# Substitutions in a nanobody against a fungal glutaredoxin

The target is a glutaredoxin from Ascomycota.

Target sequence: MTMLPICLLSTEVKAAIDKAVASAPVVLFMKGTPETPQCGFSRASIQILGLQGVDPKKFTAFNVLEDPELRQGIKEYSDWPTIPQLYVEKEFIGGCDILMSMHQNGELAKLLAEKGVLVTGEPETEK

Starting nanobody, numbered sequentially along the chain: QVQLQESGGGLVQAGGSLRLSCAASGNIDSDDVMGWYRQAPGKEREFVAAIDDKGETIYADSVKGRFTISRDNAKNTVYLQMNSLKPEDTAVYYCASITNRYWGQGTQVTVSS

Here is the predicted structure of the unmutated complex.
């Protein structure tokens, strides 16, 4: 259909991304997986989130290399041309350059603490 | 322990070029992302460029096409080639080991109009 927007996201792909960004309080779209990152910027992003103490129970990553429509769609969804991309409580925070700047200046630590997504030390479930 | 030392700054005419170097000593993780930041008088420090362990790069929009970051792992050195310099590029330039949050002391770049 010539009625489809040029360089715009399909309704189906947008709905899938909406669901993905809502799947956890902290969502990272990356190349590879947290266990096996496939580029240095994705690796740095995972390392930074780990250093900040993000609770793994509140974190989900999506590997865009498994899904070309996701890889392209997430760039249009955020209007941001690169991977990785960080979302917190469904809000796009930034790509790797913004994440690195916020890490260096302490703003990332403040944001994550305010959102209550950091590990607090004790398990949530008593043993 | 990591120490970063910048060099190559100076005074240059608009349209000119400079090449900054960042020599690292100590145990730099070869997987680390290295980068350059700058801080102009009265402004917050801003991102300029970064390079990962495999040579992939990202740049701030304000420097794309004019600046090139590179690294020489054998010399433990990161470079910033700055071409087509503008007075707005005047700043102290800092090298950084990004994941580990190490900073250099900074090198002044002044671009005269």
């Amino acid at each position: 259909m010539t009625m489809l927007p040029i360089c715009l996201l399909s309704t189906e792909v947008k709905a899938a991304i909406d669901k993905a960004v809502a799947s956890a309080p902290v969502v990272l779209f990356m190349k590879g997986t947290p266990e096996t990152p496939q580029c240095g910027f994705s690796r740095a992003s995972i390392q930074i989130l780990g250093l900040q103490g993000v609770d793994p129970k509140k974190f989900t990553a999506f590997n865009v290399l498994e899904d070309p429509e996701l890889r392209q769609g997430i760039k249009e969804y955020s209007d941001w041309p690169t991977i990785p991309q960080l979302y917190v409580e469904k809000e796009f925070i930034g790509g790797c350059d913004i994440l690195m700047s916020m890490h260096q200046n302490g703003e990332l630590a403040k944001l994550l603490a305010e959102k209550g997504v950091l590990v607090t030390g004790e398990p949530e479930t008593e043993k | 322990q990591v120490q970063l030392q910048e060099s190559g700054g100076g005074l240059v005419q608009a349209g000119g070029s400079l090449r900054l170097s960042c020599a690292a000593s100590g145990n730099i993780d070869s997987d680390d992302v290295m980068g350059w930041y700058r801080q102009a008088p009265g402004k917050e420090r801003e991102f300029v460029a970064a390079i990962d362990d495999k040579g992939e790069t990202i740049y701030a929009d304000s420097v794309k096409g004019r600046f090139t970051i590179s690294r020489d792992n054998a010399k433990n050195t990161v470079y910033l080639q700055m071409n087509s310099l503008k007075p707005e590029d005047t700043a102290v330039y800092y090298c950084a080991s990004i994941t580990n949050r190490y900073w250099g002391q900074g090198t002044q770049v002044t671009v005269s109009s």

All structures here are model-generated, and every effect on binding is predicted from them rather than measured.

## D31->Y, S97->Y and I98->V

This mutant is predicted to bind about as well as the starting design, which remains the running best. In CDR1, D31 rests against the target's R43, whereas Y31 makes a backbone hydrogen bond to it. In CDR3, S97 has no steady partner, and the much larger Y97 only grazes the target's Q104. V98 keeps isoleucine's contact with the target's M100 and adds a backbone hydrogen bond to Q104. New contacts do not necessarily add up to a predicted gain.

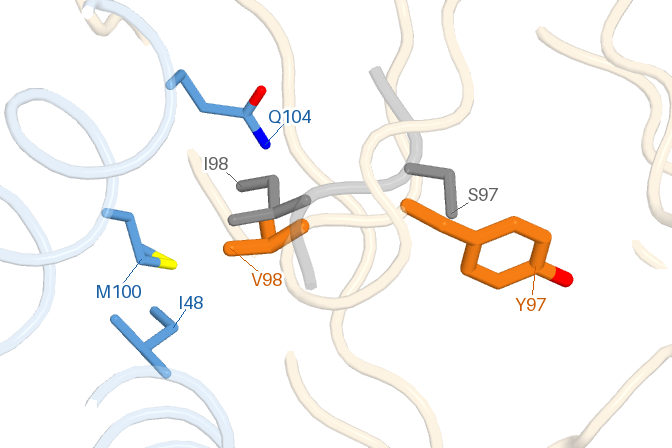
I98->V and S97->Y near the target's I48, M100 and Q104, with old side chains gray, new ones orange and target residues blue. Here and below, any dashes link polar atoms that lie close in one sampled model; the text counts only contacts that most of the models share.

## V33->F, T57->N and I58->V

The model makes this mutant far less likely to bind, and cannot place it reliably on the target. In the running best, V33 in CDR1 lies against the target's G40 and F41. In CDR2, I58 contacts the target's F41 and D97, while T57 is peripheral. A phenyl ring may be too bulky for the space at 33, though the other substitutions could also be responsible.

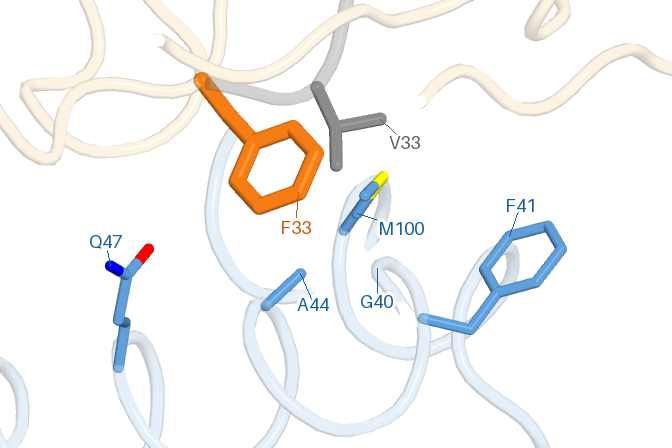
V33->F with the target's G40, F41, A44 and M100.

## D31->E, I51->Y and R101->Y

Predicted binding is worse, and the mutant's position on the target is uncertain. The substitutions alter D31's contact with the target's R43 and replace R101 in CDR3, which hydrogen-bonds to the target's H103. I51 in CDR2 hardly reaches the target, but a tyrosine there might disturb the nanobody's own packing.

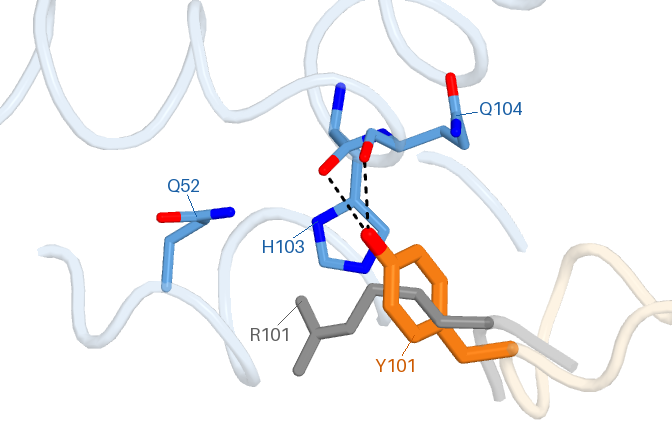
R101->Y beside the target's Q52, H103 and Q104.

## V33->A, T99->F and R101->G

This combination is also predicted to bind worse, with no dependable arrangement of the complex. Alanine trims the side chain that meets the target's G40 and F41, glycine removes the one that meets its H103, and phenylalanine adds bulk where T99 in CDR3 touches its Q47. Lost packing and crowding are both plausible causes.

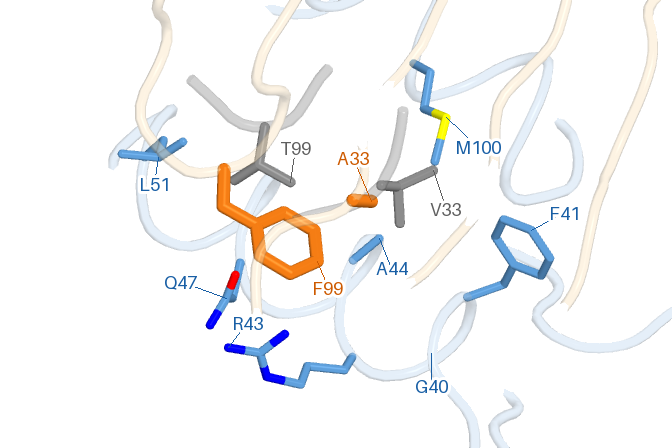
T99->F and V33->A among the target's G40, F41, A44 and Q47.

## T57->W and I98->V

The prediction is essentially unchanged, so the starting design stays the running best. Like the threonine it replaces, W57 only brushes the target's F41, and V98 sits against the target's M100 as I98 does. That such a large residue is tolerated at 57 suggests this position lies outside the tightly fitted part of the interface.

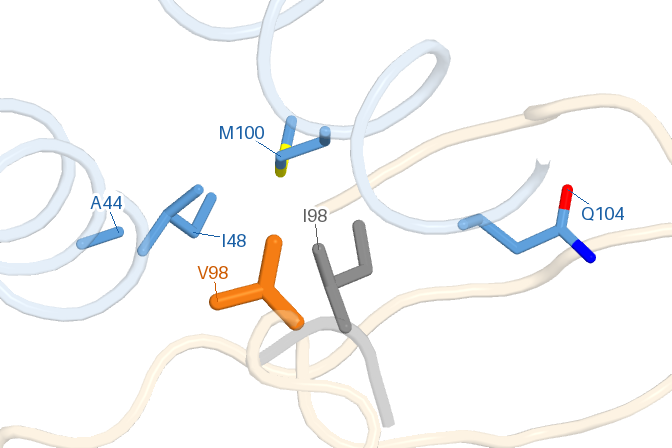
I98->V near the target's A44, I48, M100 and Q104.

## T57->A and R101->L

This mutant is predicted to bind better and becomes the running best. Position 57 stays at the fringe of the target's F41. At 101, arginine's hydrogen bond to the target's H103 disappears, but leucine lies against both H103 and Q104. Polar side chains have flat faces and methylene groups that a hydrophobic neighbor can cover, which may be worth more than an exposed hydrogen bond. The contacts point to L101, although it is not tested apart from A57.

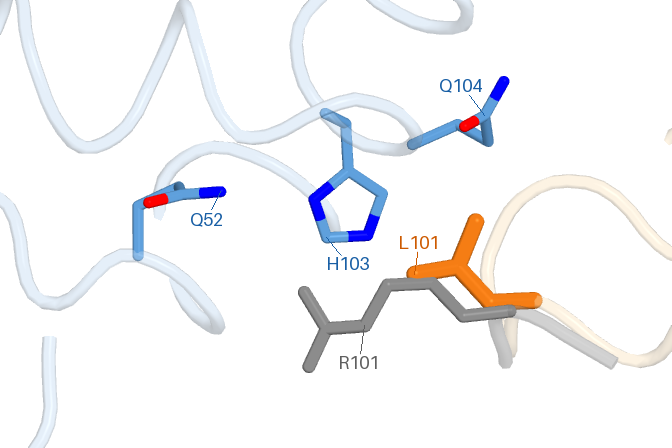
R101->L with the target's Q52, H103 and Q104.

## I58->A and T99->V

Predicted binding improves again, and both substitutions are carried forward. A58 keeps contact with the target's F41 but gives up its D97. T99 touches only the target's Q47, whereas V99 nestles against A44, Q47 and I48 and makes a backbone hydrogen bond to H103. Valine has nearly threonine's shape, with a methyl replacing the hydroxyl, so it probably suits this largely nonpolar stretch of helix. The contribution of A58 is unknown.

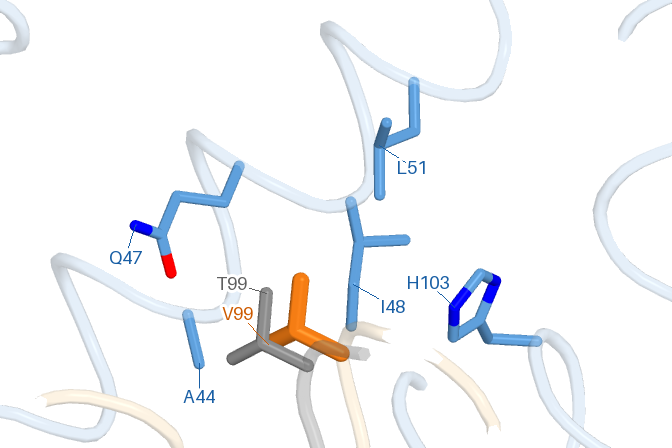
T99->V among the target's A44, Q47, I48, L51 and H103.

## E56->L and I98->W

The pair is predicted to bind far worse, and the model finds no convincing placement for it. E56 in CDR2 is only marginally in touch with the target's F41, while I98 sits directly on its M100. The likelier problem is tryptophan, whose rigid double ring needs much more room than isoleucine.

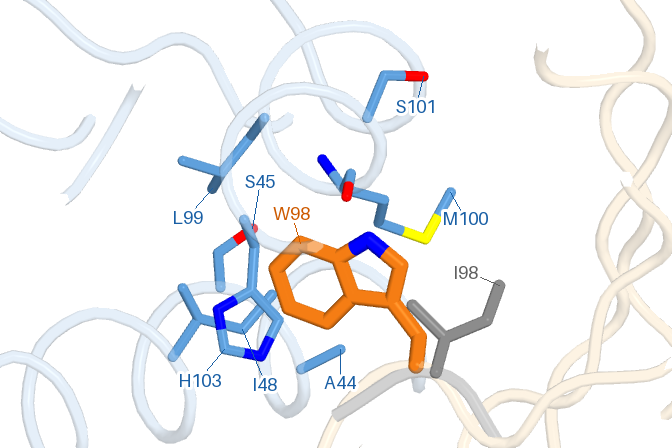
I98->W, laid onto the running best's pose, near the target's A44, I48, M100 and H103.

## D31->F, D52->E and E56->D

By the model, this mutant is more likely to bind, and it takes over as the running best. F31 keeps contact with the target's R43 but loses D31's backbone hydrogen bond; an aromatic ring can lie favorably along an arginine. In CDR2, E52 still covers the target's G40 and F41, without D52's hydrogen bond to the G40 backbone. D56 remains peripheral.

The nanobody's framework also engages more: Y37 hydrogen-bonds to the backbone of the target's M100, R45 reaches its Q104, and F47 reaches its S101. The gain may thus reflect a small shift of the whole nanobody, and cannot be assigned to one substitution.

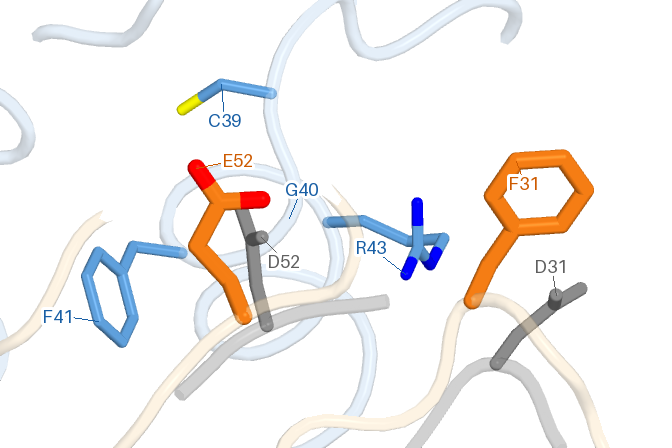
D52->E and D31->F by the target's C39, G40, F41 and R43.

## E52->S

On its own, this substitution is predicted to weaken binding. Serine still touches the target's G40 but no longer reaches F41. The framework contacts just gained by Y37, R45 and F47 vanish too, and new ones from the nanobody's A58 and I98 do not compensate. Position 52 appears to need enough length to cover both G40 and F41.

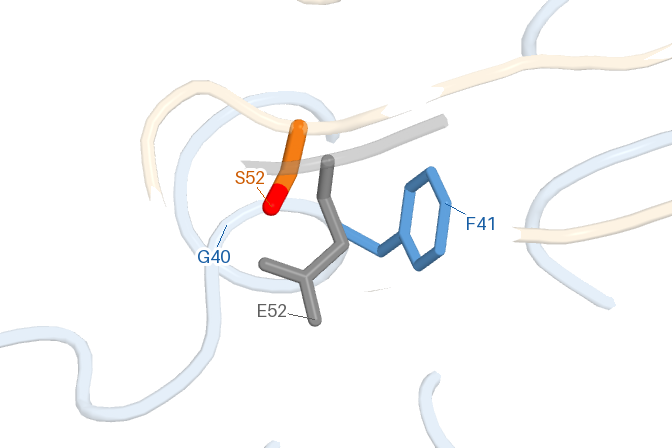
E52->S next to the target's G40 and F41.

## I51->A and I98->L

Predicted binding falls sharply. A51 skims the target's F41 just as I51 does, and L98 still meets its M100, so the contacts do not explain the drop. Alanine might leave a cavity beneath CDR2, or leucine's different branching might fit poorly at 98.

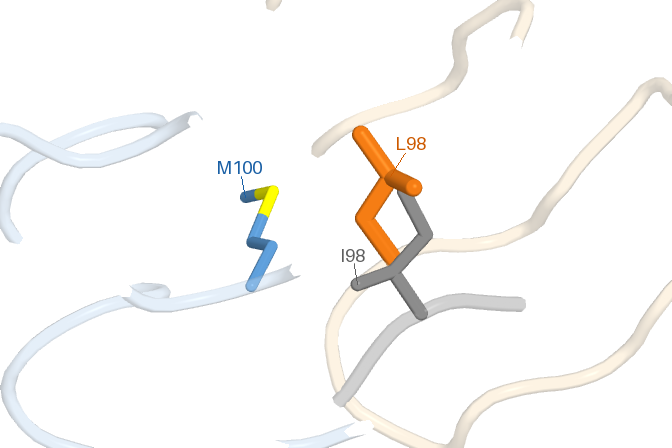
I98->L against the target's M100.

## L101->G

Without this side chain, the nanobody is predicted to bind worse. L101 covers the target's H103 and Q104, whereas glycine scarcely meets Q104, and the framework's R45 loses that residue as well. This single substitution supports the idea that leucine supplies useful packing, though glycine may also loosen CDR3.

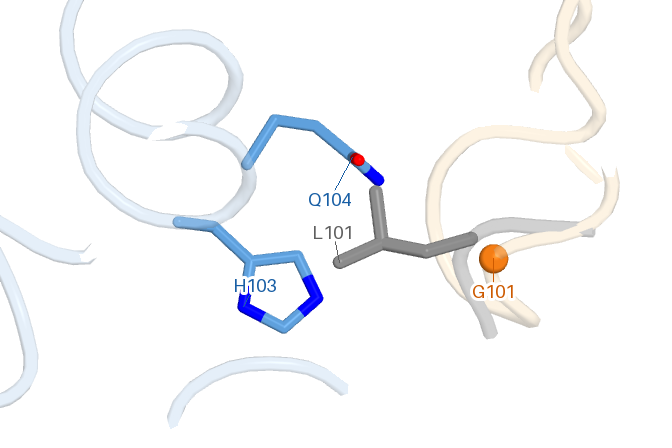
L101->G beside the target's H103 and Q104.

## F31->R, K54->G and L101->G

The model rates this mutant far less likely to bind. R31 makes a backbone hydrogen bond to the target's R43 but brings a positive charge close to it. G54 in CDR2 loses lysine's faint contact with the target's Q38. G101 has no steady partner, and V99's backbone hydrogen bond to the target's H103 is gone. L101->G is already unfavorable alone, and repulsion between the arginines plausibly deepens the loss.

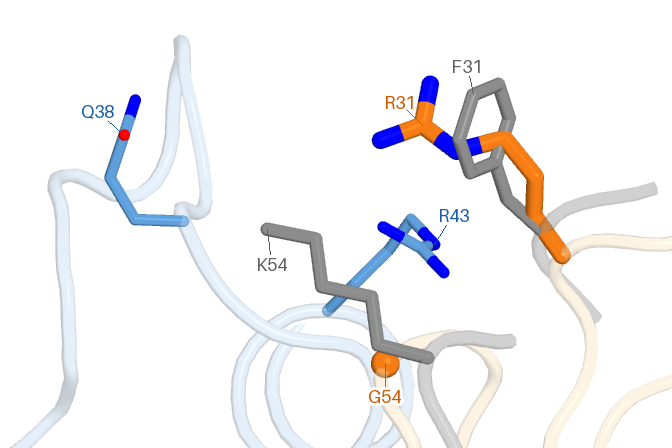
F31->R and K54->G near the target's Q38 and R43.

## I51->L

Even this conservative substitution is predicted to bind worse. It removes only a glancing contact with the target's F41, but other residues respond. The nanobody's K54 comes close to the like-charged R43 of the target, and the framework's Y37 and R45 lose their hold on the helix carrying M100 and Q104. I51 probably helps position CDR2, which would fit the losses in the mutants containing Y51 and A51.

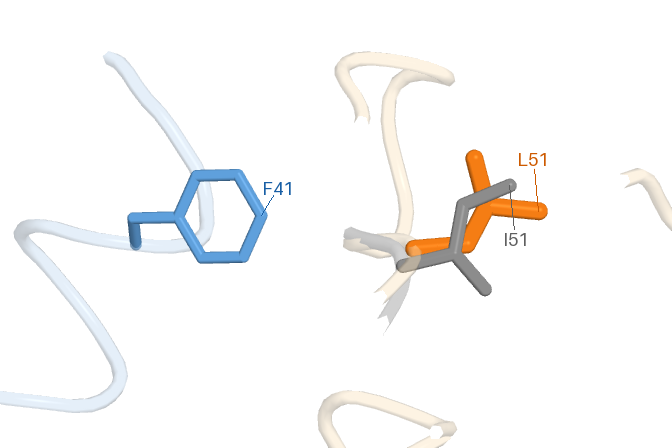
I51->L with the target's F41.

## E52->W and L101->N

A large loss of binding is predicted, and no trustworthy complex emerges. Tryptophan may crowd the target's G40 and F41, where E52 fits, while asparagine puts a polar amide where L101 covers the target's H103 and Q104. Either could account for the result.

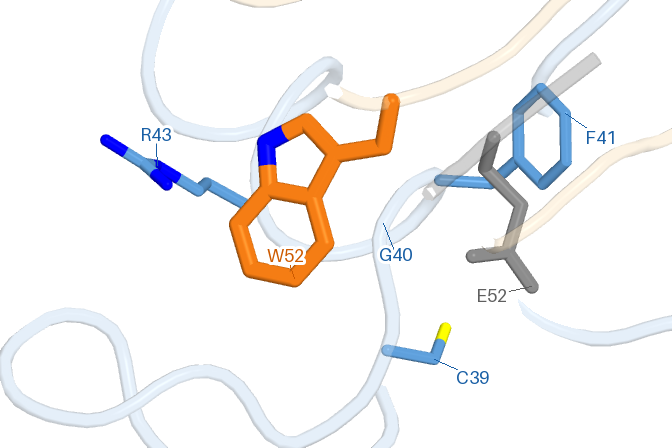
E52->W by the target's C39, G40, F41 and R43.

## V33->E and D56->M

This mutant is predicted to bind far worse, and the model cannot settle on where it sits. V33 lies against the target's F41 and A44, a nonpolar surface where a carboxylate would likely shed water without finding a partner. D56 hardly meets the target, so E33 is the stronger suspect.

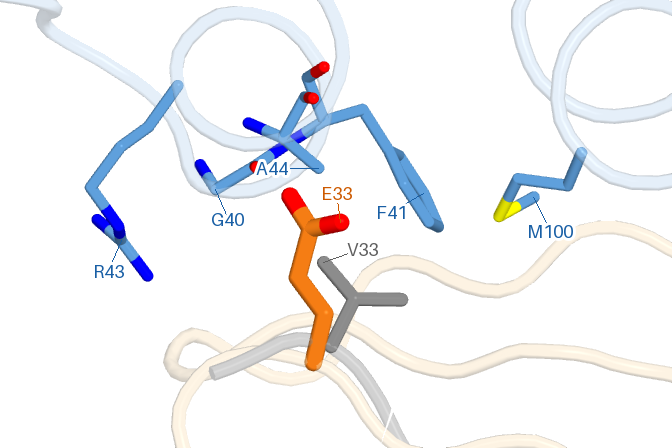
V33->E, laid onto the running best's pose, among the target's G40, F41, R43, A44 and M100.

## I98->V

Alone, this substitution is predicted to improve binding, and the mutant becomes the running best. Valine keeps the contact with the target's M100, while the framework's Y37 loses its hydrogen bond to that residue's backbone, so the contacts offer no clear reason for the gain. The earlier mutants containing V98 show no net change, suggesting that its effect depends on the surrounding sequence.

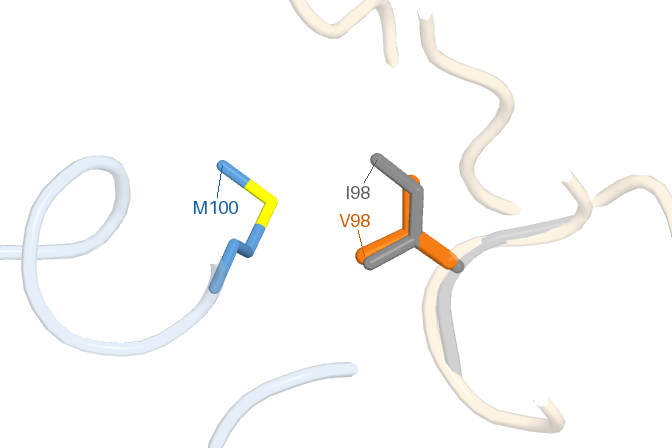
I98->V against the target's M100.

## The resulting design

The best design overall carries D31->F, D52->E, E56->D, T57->A, I58->A, I98->V, T99->V and R101->L. It is predicted to bind far better than the starting nanobody, and the model is confident of its interface.

Final sequence: QVQLQESGGGLVQAGGSLRLSCAASGNIDSFDVMGWYRQAPGKEREFVAAIEDKGDAAYADSVKGRFTISRDNAKNTVYLQMNSLKPEDTAVYYCASVVNLYWGQGTQVTVSS

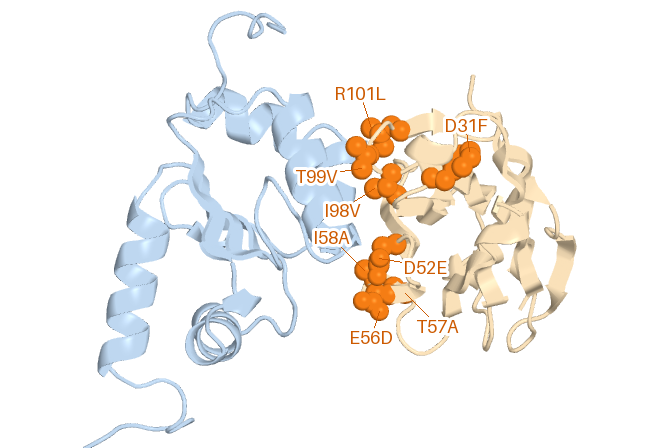
The whole final complex, with the target pale blue, the nanobody pale orange and side chains that differ from the start as orange spheres.

## What this target wants from a binder

The predictions favor modestly sized hydrophobic side chains against the target's helices. In CDR3, V98 meets the target's M100, V99 meets its A44, Q47 and I48, and L101 covers its H103 and Q104. V33 lies on the target's F41 and A44, while the framework's Y37, R45, F47 and W103 line the surface from D97 to Q104.

Around the target's R43, the model favors acidic partners, with the nanobody's D32 and D53 forming salt bridges. Position 52 does best with a side chain, such as glutamate, that spans the target's G40 and F41. Isoleucine is worth keeping at 51, apparently as structural support, whereas 57 tolerates both small and large residues.

Single substitutions argue against serine at 52, leucine at 51 and glycine at 101. Less certainly, because they appear only in combinations, the predictions disfavor large aromatics at 33, 52, 98 and 99, a negative charge at 33, and a positive charge at 31 beside the target's R43.